Engineer: The target is a bacterial ANTAR domain-containing protein.

Target sequence: MTDIQDQRDQLETRLARADAVLKLLASANGIDVETLQSVALDASDHVQEARQLCQLLASSQQKGPALSRRPHDHMTVRVFQRPPAAL

Starting binder: MSEKSKIMIKIIKVIGKIVKVLIKQYKKVIDKVSDKEKKIIKDQVKILKAALEEASSFIDYIDDEELADEGYEILEEKDKDLEELLKKLD

Computed backbone of the complex, before any changes:
Amino acid sequence: MTDIQDQRDQLETRLARADAVLKLLASANGIDVETLQSVALDASDHVQEARQLCQLLASSQQKGPALSRRPHDHMTVRVFQRPPAAL
Amino acid sequence: MSEKSKIMIKIIKVIGKIVKVLIKQYKKVIDKVSDKEKKIIKDQVKILKAALEEASSFIDYIDDEELADEGYEILEEKDKDLEELLKKLD
């Protein structure tokens, strides 16, 4: 489906642009905390775009039943905590 | 390696770089910021931790086991780095 390819291309372009901005940011000094908020929100935006791509991949059934095992089959506990449901 | 694996590991790496760069910038100012500015940084850290947690679900789309392990290690390490920063902000 062309939508998946378009979303991959868009995300890849935005990630390359983000990488270039991060190189500038890494060497910068005197950046105020409000400016840093925009960079943190960019991370959230990238994740949201990637989530949309995952949803399209699931709809295309690229995820088939061939891999039913866990990503880390020896892991018994996940370290990350889920954020609570909003509201 | 599939195209979906390439983009998923790439997003995980960029998120990790964003967190790394932001932590570096926070550490430069953390001793100089007001209590109000500390709260602003805490809110940004919450955004970053949520992004890292959501990105962990992308690992399921990486079909190379070594890359999936690398992605998970990046996310876990950055989450721990953010927790340590939160302790300094309290």
């Amino acid at each position: 489906m062309t939508d998946i390819q378009d979303q991959r291309d868009q995300l890849e372009t935005r990630l390359a642009r983000a990488d270039a901005v991060l190189k500038l940011l890494a060497s910068a000094n005197g950046i105020d905390v409000e400016t840093l908020q925009s960079v943190a929100l960019d991370a959230s935006d990238h994740v949201q775009e990637a989530r949309q791509l995952c949803q399209l991949l699931a709809s295309s059934q690229q995820k088939g039943p061939a891999l039913s095992r866990r990503p880390h089959d020896h892991m018994t506990v996940r370290v990350f905590q889920r954020p609570p449901a909003a509201l | 390696m599939s195209e979906k694996s390439k983009i998923m590991i790439k997003i995980i790496k960029v998120i990790g770089k964003i967190v790394k760069v932001l932590i570096k910038q926070y550490k430069k100012v953390i001793d100089k910021v007001s209590d109000k500015e500390k709260k602003i940084i805490k809110d940004q850290v919450k955004i970053l931790k949520a992004a890292l947690e959501e990105a962990s679900s992308f690992i399921d789309y990486i079909d190379d086991e070594e890359l999936a392990d690398e992605g998970y290690e990046i996310l876990e390490e950055k989450d721990k780095d953010l927790e340590e920063l939160l302790k300094k902000l309290d």

Analyst: All structures and binding outcomes here are computed predictions, not laboratory measurements.

Engineer: What do I7V and E65V do to the binder?

Analyst: The mutant ranks far worse than the start. Binder Ile7, in helix 1, originally rests against target Leu11 and Glu12, while Glu65, in helix 3, pairs with target Arg69. Valine shortens one and neutralizes the other, and no reliable binding arrangement emerges. Either loss could be responsible.

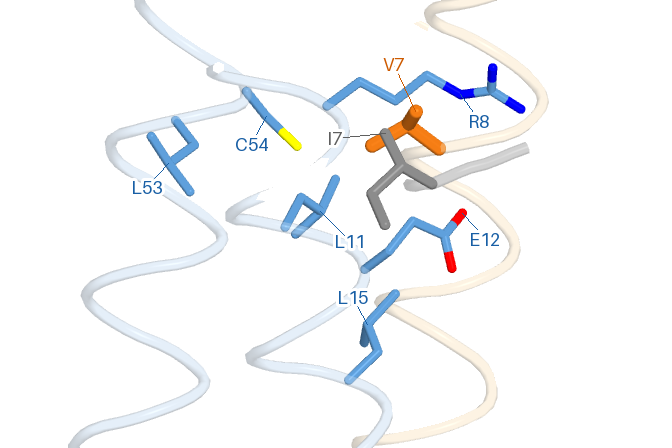
I7V, with the old side chain gray, the new one orange, and target residues, including Leu11 and Glu12, blue. Dashes in these pictures mark polar contacts in a single prediction; the text counts only contacts that most of the models share.

Engineer: What about I18R with A68L?

Analyst: Predicted affinity is essentially unchanged, so the starting binder remains the current lead. In helix 1, binder Arg18 keeps isoleucine's contacts, adding a salt bridge to target Asp42 and hydrogen bonds to His46 and the Val39 backbone. The binder shifts and its Ile15 and Ile47 lose packing, possibly cancelling the gain. Position 68 makes no lasting contact either way.

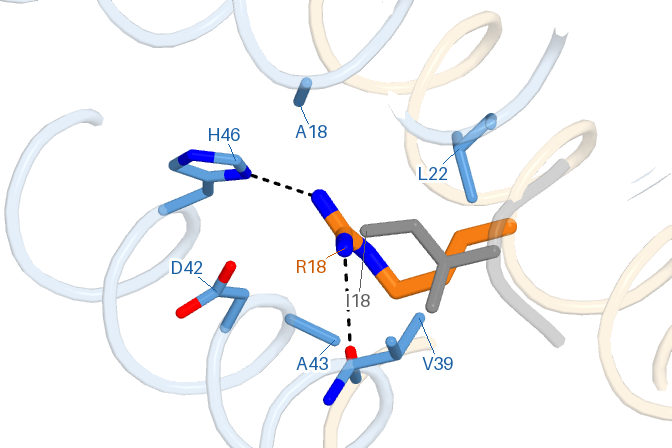
I18R beside target Val39, Asp42 and His46.

Engineer: And K10R with L75K?

Analyst: That ranks worse. Binder Arg10, in helix 1, retains the salt bridge to target Glu12 but leaves Leu15, while binder Lys75, in helix 3, forms a backbone hydrogen bond with target Val79. The binder moves, and lost packing at its Ile7 and Ile15 may outweigh the new contacts.

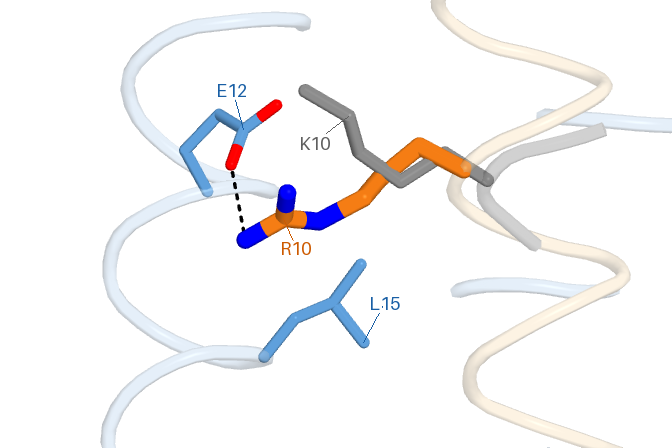
K10R near target Glu12 and Leu15, with the old binder overlaid on the new pose.

Engineer: How do I11L and I18E fare?

Analyst: Predicted affinity increases, making this mutant the current lead. In helix 1, binder Leu11 keeps target Leu15 and His46 but gives up Ala50. Binder Glu18 preserves isoleucine's packing and hydrogen-bonds to target His46, which may compensate for the like charge of nearby Asp42. Neither substitution can be credited alone.

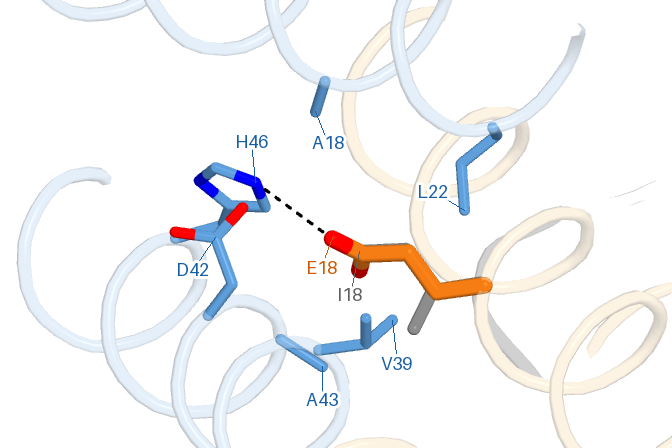
I18E among target Leu22, Asp42 and His46.

Engineer: What if we add A51F and F58Y in helix 2?

Analyst: The result is far inferior by the score. Binder residue 51 moves from target Ala43 to Ser44, Val47 and Gln48. Tyr58 hydrogen-bonds to the target's Arg51 backbone but loses phenylalanine's packing with Val47 and Ala50. The added bulk may be what displaces the binder.

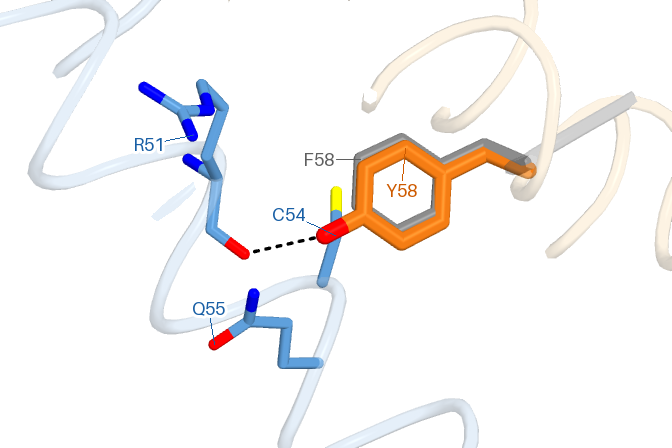
F58Y by target Arg51, Cys54 and Gln55, with the old binder overlaid on the new pose.

Engineer: And E18V with E54F?

Analyst: Predicted affinity decreases sharply, and the binder cannot be placed with confidence. In the current lead, Glu18 hydrogen-bonds to target His46, and Glu54, in helix 2, pairs with target Arg51. Neither hydrophobic replacement can supply those polar interactions.

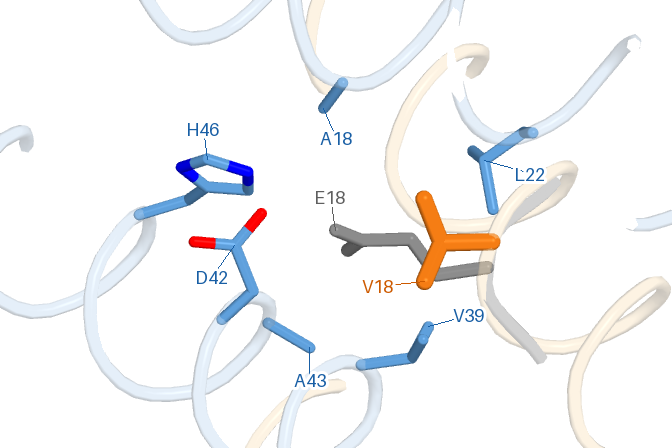
E18V placed on the earlier pose, near target Asp42 and His46.

Engineer: What happens with I47Q and Y61K?

Analyst: The mutant ranks far worse. In binder helix 2, Ile47 sits against target Ala40 and Tyr61 against target Cys54. After the change, the binder shifts, its Gln47 only grazing target Leu41 and its Lys61 meeting target Ala58. These positions may need more hydrophobic surface.

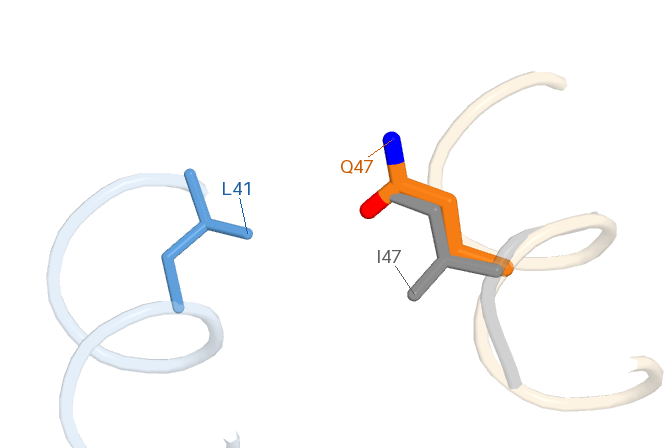
I47Q near target Leu41, with the old binder overlaid on the new pose.

Engineer: How about E54R and Y61I?

Analyst: They are far inferior by the score, leaving no dependable pose. Binder Arg54 would put a positive charge beside target Arg51, plausibly turning attraction into repulsion. Y61I also removes the ring that touches target Cys54.

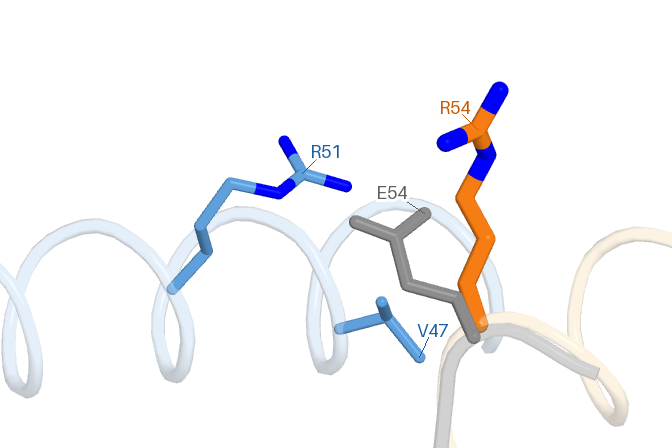
E54R placed on the earlier pose, beside target Val47 and Arg51.

Engineer: And L11I with K17L?

Analyst: Predicted affinity decreases greatly. Binder Ile11 keeps target Leu15 but exchanges His46 for Arg51 as the pose shifts. Binder Leu17 touches target Asp19 and Leu22 without lysine's salt bridge to Asp19. Leaving that acid unpaired may be costly.

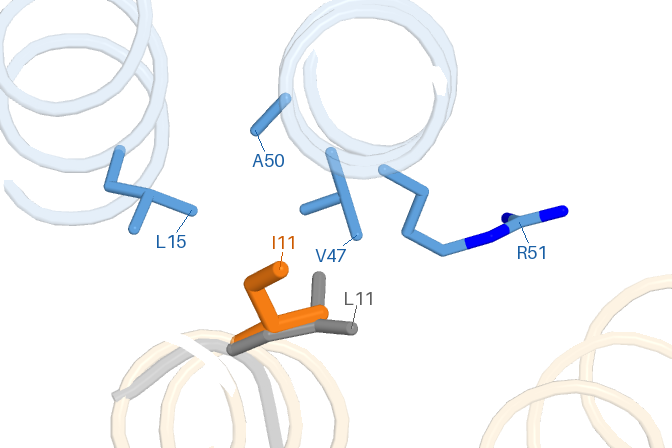
L11I near target Leu15 and Arg51, with the old binder overlaid on the new pose.

Engineer: What do Q25K and I47K give?

Analyst: A mutant that ranks worse. In helix 1, binder Lys25 keeps glutamine's hydrogen bonds to the target backbone at Leu25 and Ala28 and adds Ala26. Binder Lys47 leaves target Ala40 and scarcely reaches Leu41 in the shifted pose. That echoes I47Q, suggesting position 47 is the liability.

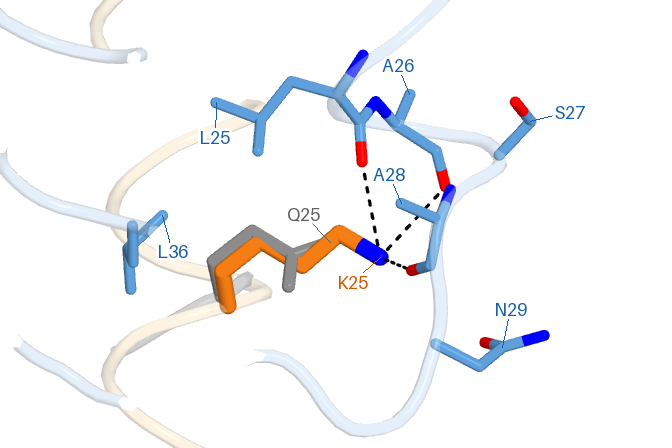
Q25K by target Leu25, Ala26 and Ala28, with the old binder overlaid on the new pose.

Engineer: How do E54Q and Y61M fare?

Analyst: They rank about the same as the current lead and are not kept. Binder Gln54 still touches target Val47, trading the Arg51 salt bridge for a hydrogen bond to Gln48. Binder Met61 preserves contact with target Cys54. The salt bridge therefore seems replaceable by another polar contact.

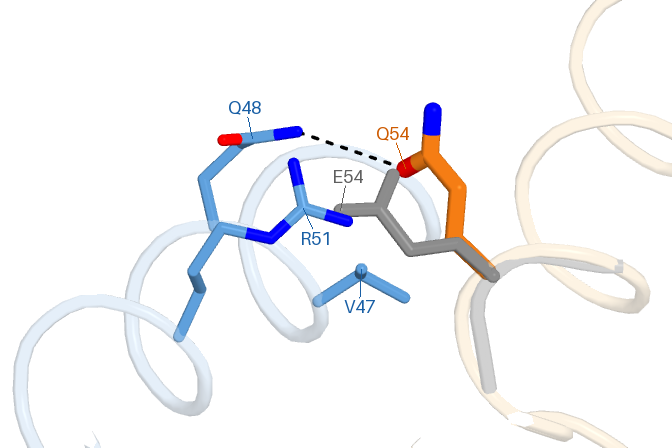
E54Q near target Val47, Gln48 and Arg51, with the old binder overlaid on the new pose.

Engineer: And I7L with Q25K?

Analyst: This mutant is superior by the score and becomes the current lead, carrying both alongside I11L and I18E. Binder Leu7 keeps target Arg8, Leu11 and Glu12. Binder Lys25 again bonds to the backbone where a target helix ends, and exposed carbonyls there could suit its positive charge. The binder resettles, its Leu11 reaching target Arg51 and Cys54, and its Glu18 moving away from target Asp42. Since Q25K ranks worse when paired with I47K, the accompanying substitution evidently matters.

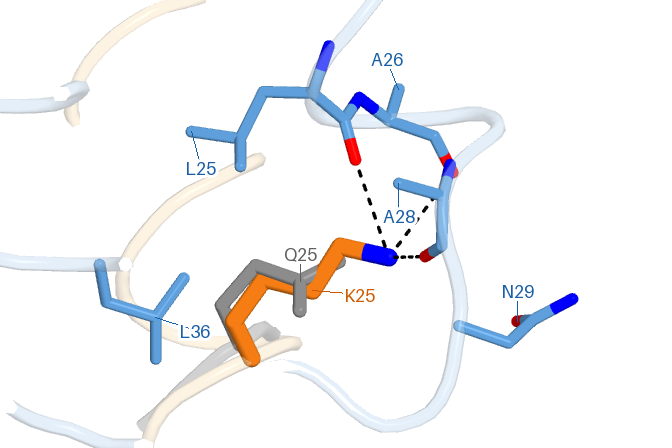
Q25K near target Leu25, Ala26, Ala28 and Leu36, with the old binder overlaid on the new pose.

Engineer: What about V21L and E54L?

Analyst: The mutant ranks far worse, with no trustworthy placement. Binder Val21, in helix 1, fits against target Leu25 and Ala26, where leucine might crowd. Binder Leu54 cannot reproduce glutamate's salt bridge to target Arg51 or its hydrogen bond to Gln55.

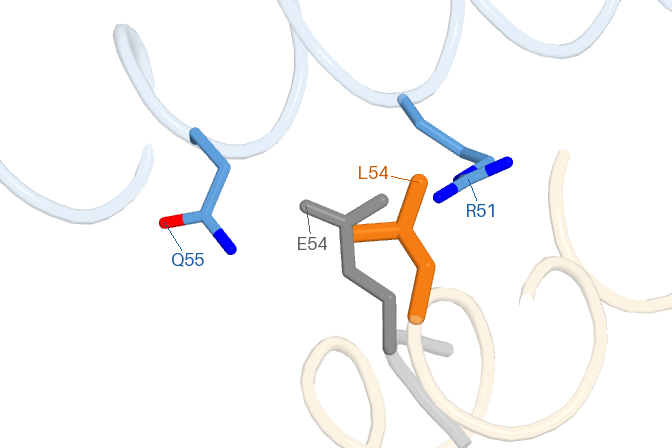
E54L placed on the earlier pose, beside target Arg51 and Gln55.

Engineer: And E18L with L52V?

Analyst: Predicted affinity decreases. Binder Leu18 keeps target Leu22 and gains Val47, but forfeits glutamate's hydrogen bond to Ser44. In binder helix 2, the shorter Val52 loses contact with target Phe80. Either loss could matter.

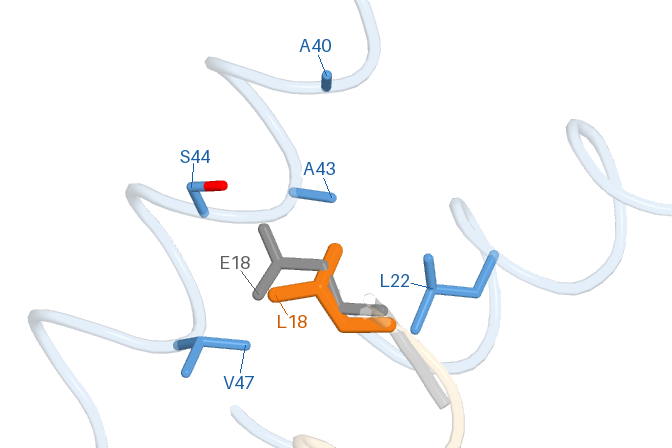
E18L among target Leu22, Ser44 and Val47.

Engineer: How do E37V and F58H do?

Analyst: They are far inferior by the score, and the pose becomes uncertain. In binder helix 2, Glu37 lies against target Val33, and Phe58 against target Cys54 and Gln55. A smaller, more polar histidine may cover that patch poorly, though its effect is not isolated.

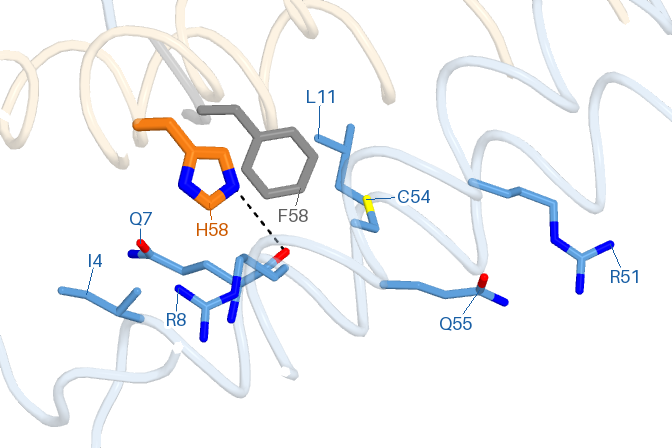
F58H near target Arg51, Cys54 and Gln55.

Engineer: What about Q44T and E53I in helix 2?

Analyst: That ranks worse. Binder Thr44 hydrogen-bonds to target Gln37, giving up glutamine's contacts with Ala40 and Ser44. Binder Ile53 engages target Phe80 more fully, but the binder shifts and its Met8 and Leu11 leave target Cys54, perhaps offsetting that gain.

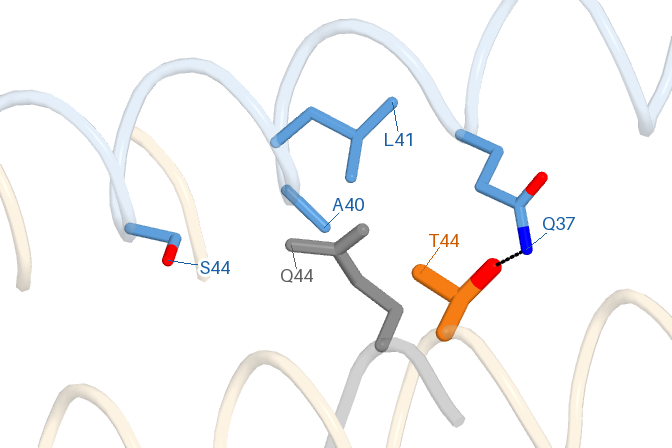
Q44T beside target Gln37, Ala40 and Ser44.

Engineer: And Y26M with I59L?

Analyst: Predicted affinity decreases steeply, with no reliable pose. Methionine removes the helix 1 ring resting on target Leu36, a plausible cost. Binder Ile59 has no persistent target partner, so contacts cannot explain its part.

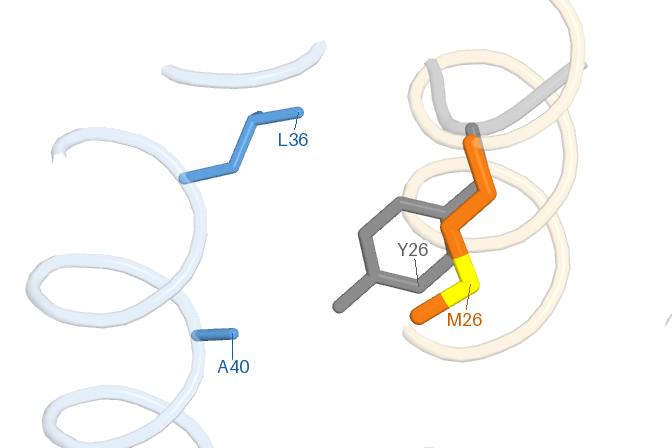
Y26M placed on the earlier pose, near target Leu36 and Ala40.

Engineer: Which design is best overall?

Analyst: The one carrying I7L, I11L, I18E and Q25K. It ranks far better than the start, with a confidently predicted interface.

Final binder: MSEKSKLMIKLIKVIGKEVKVLIKKYKKVIDKVSDKEKKIIKDQVKILKAALEEASSFIDYIDDEELADEGYEILEEKDKDLEELLKKLD

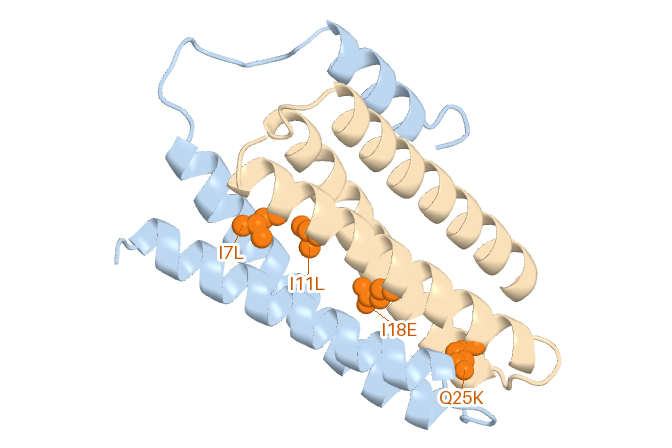
The final complex, with the target pale blue, the binder pale orange and substituted side chains as orange spheres.

Engineer: What does this target want from a binder?

Analyst: The predictions favor a hydrophobic face on binder helix 1: leucines at 7 and 11 against the target's Arg8 to Leu15 stretch, compact Val21 against target Leu25 and Ala26, and Tyr26 on target Leu36. Polar partners accompany it, with binder Lys17 pairing with target Asp19, Glu18 bonding to target Ser44, and Lys25 reaching the target backbone.

On helix 2, they favor Gln44 near target Ser44, Leu52 on target Phe80, Phe58 on target Cys54, and glutamate at 54 facing target Arg51, with glutamine tolerated in a mutant of an earlier lead. They disfavor arginine or hydrophobic residues at binder position 54, polar residues at 47, and extra bulk at 51 and 58. Because the substitutions come in pairs, each single-position preference remains an inference.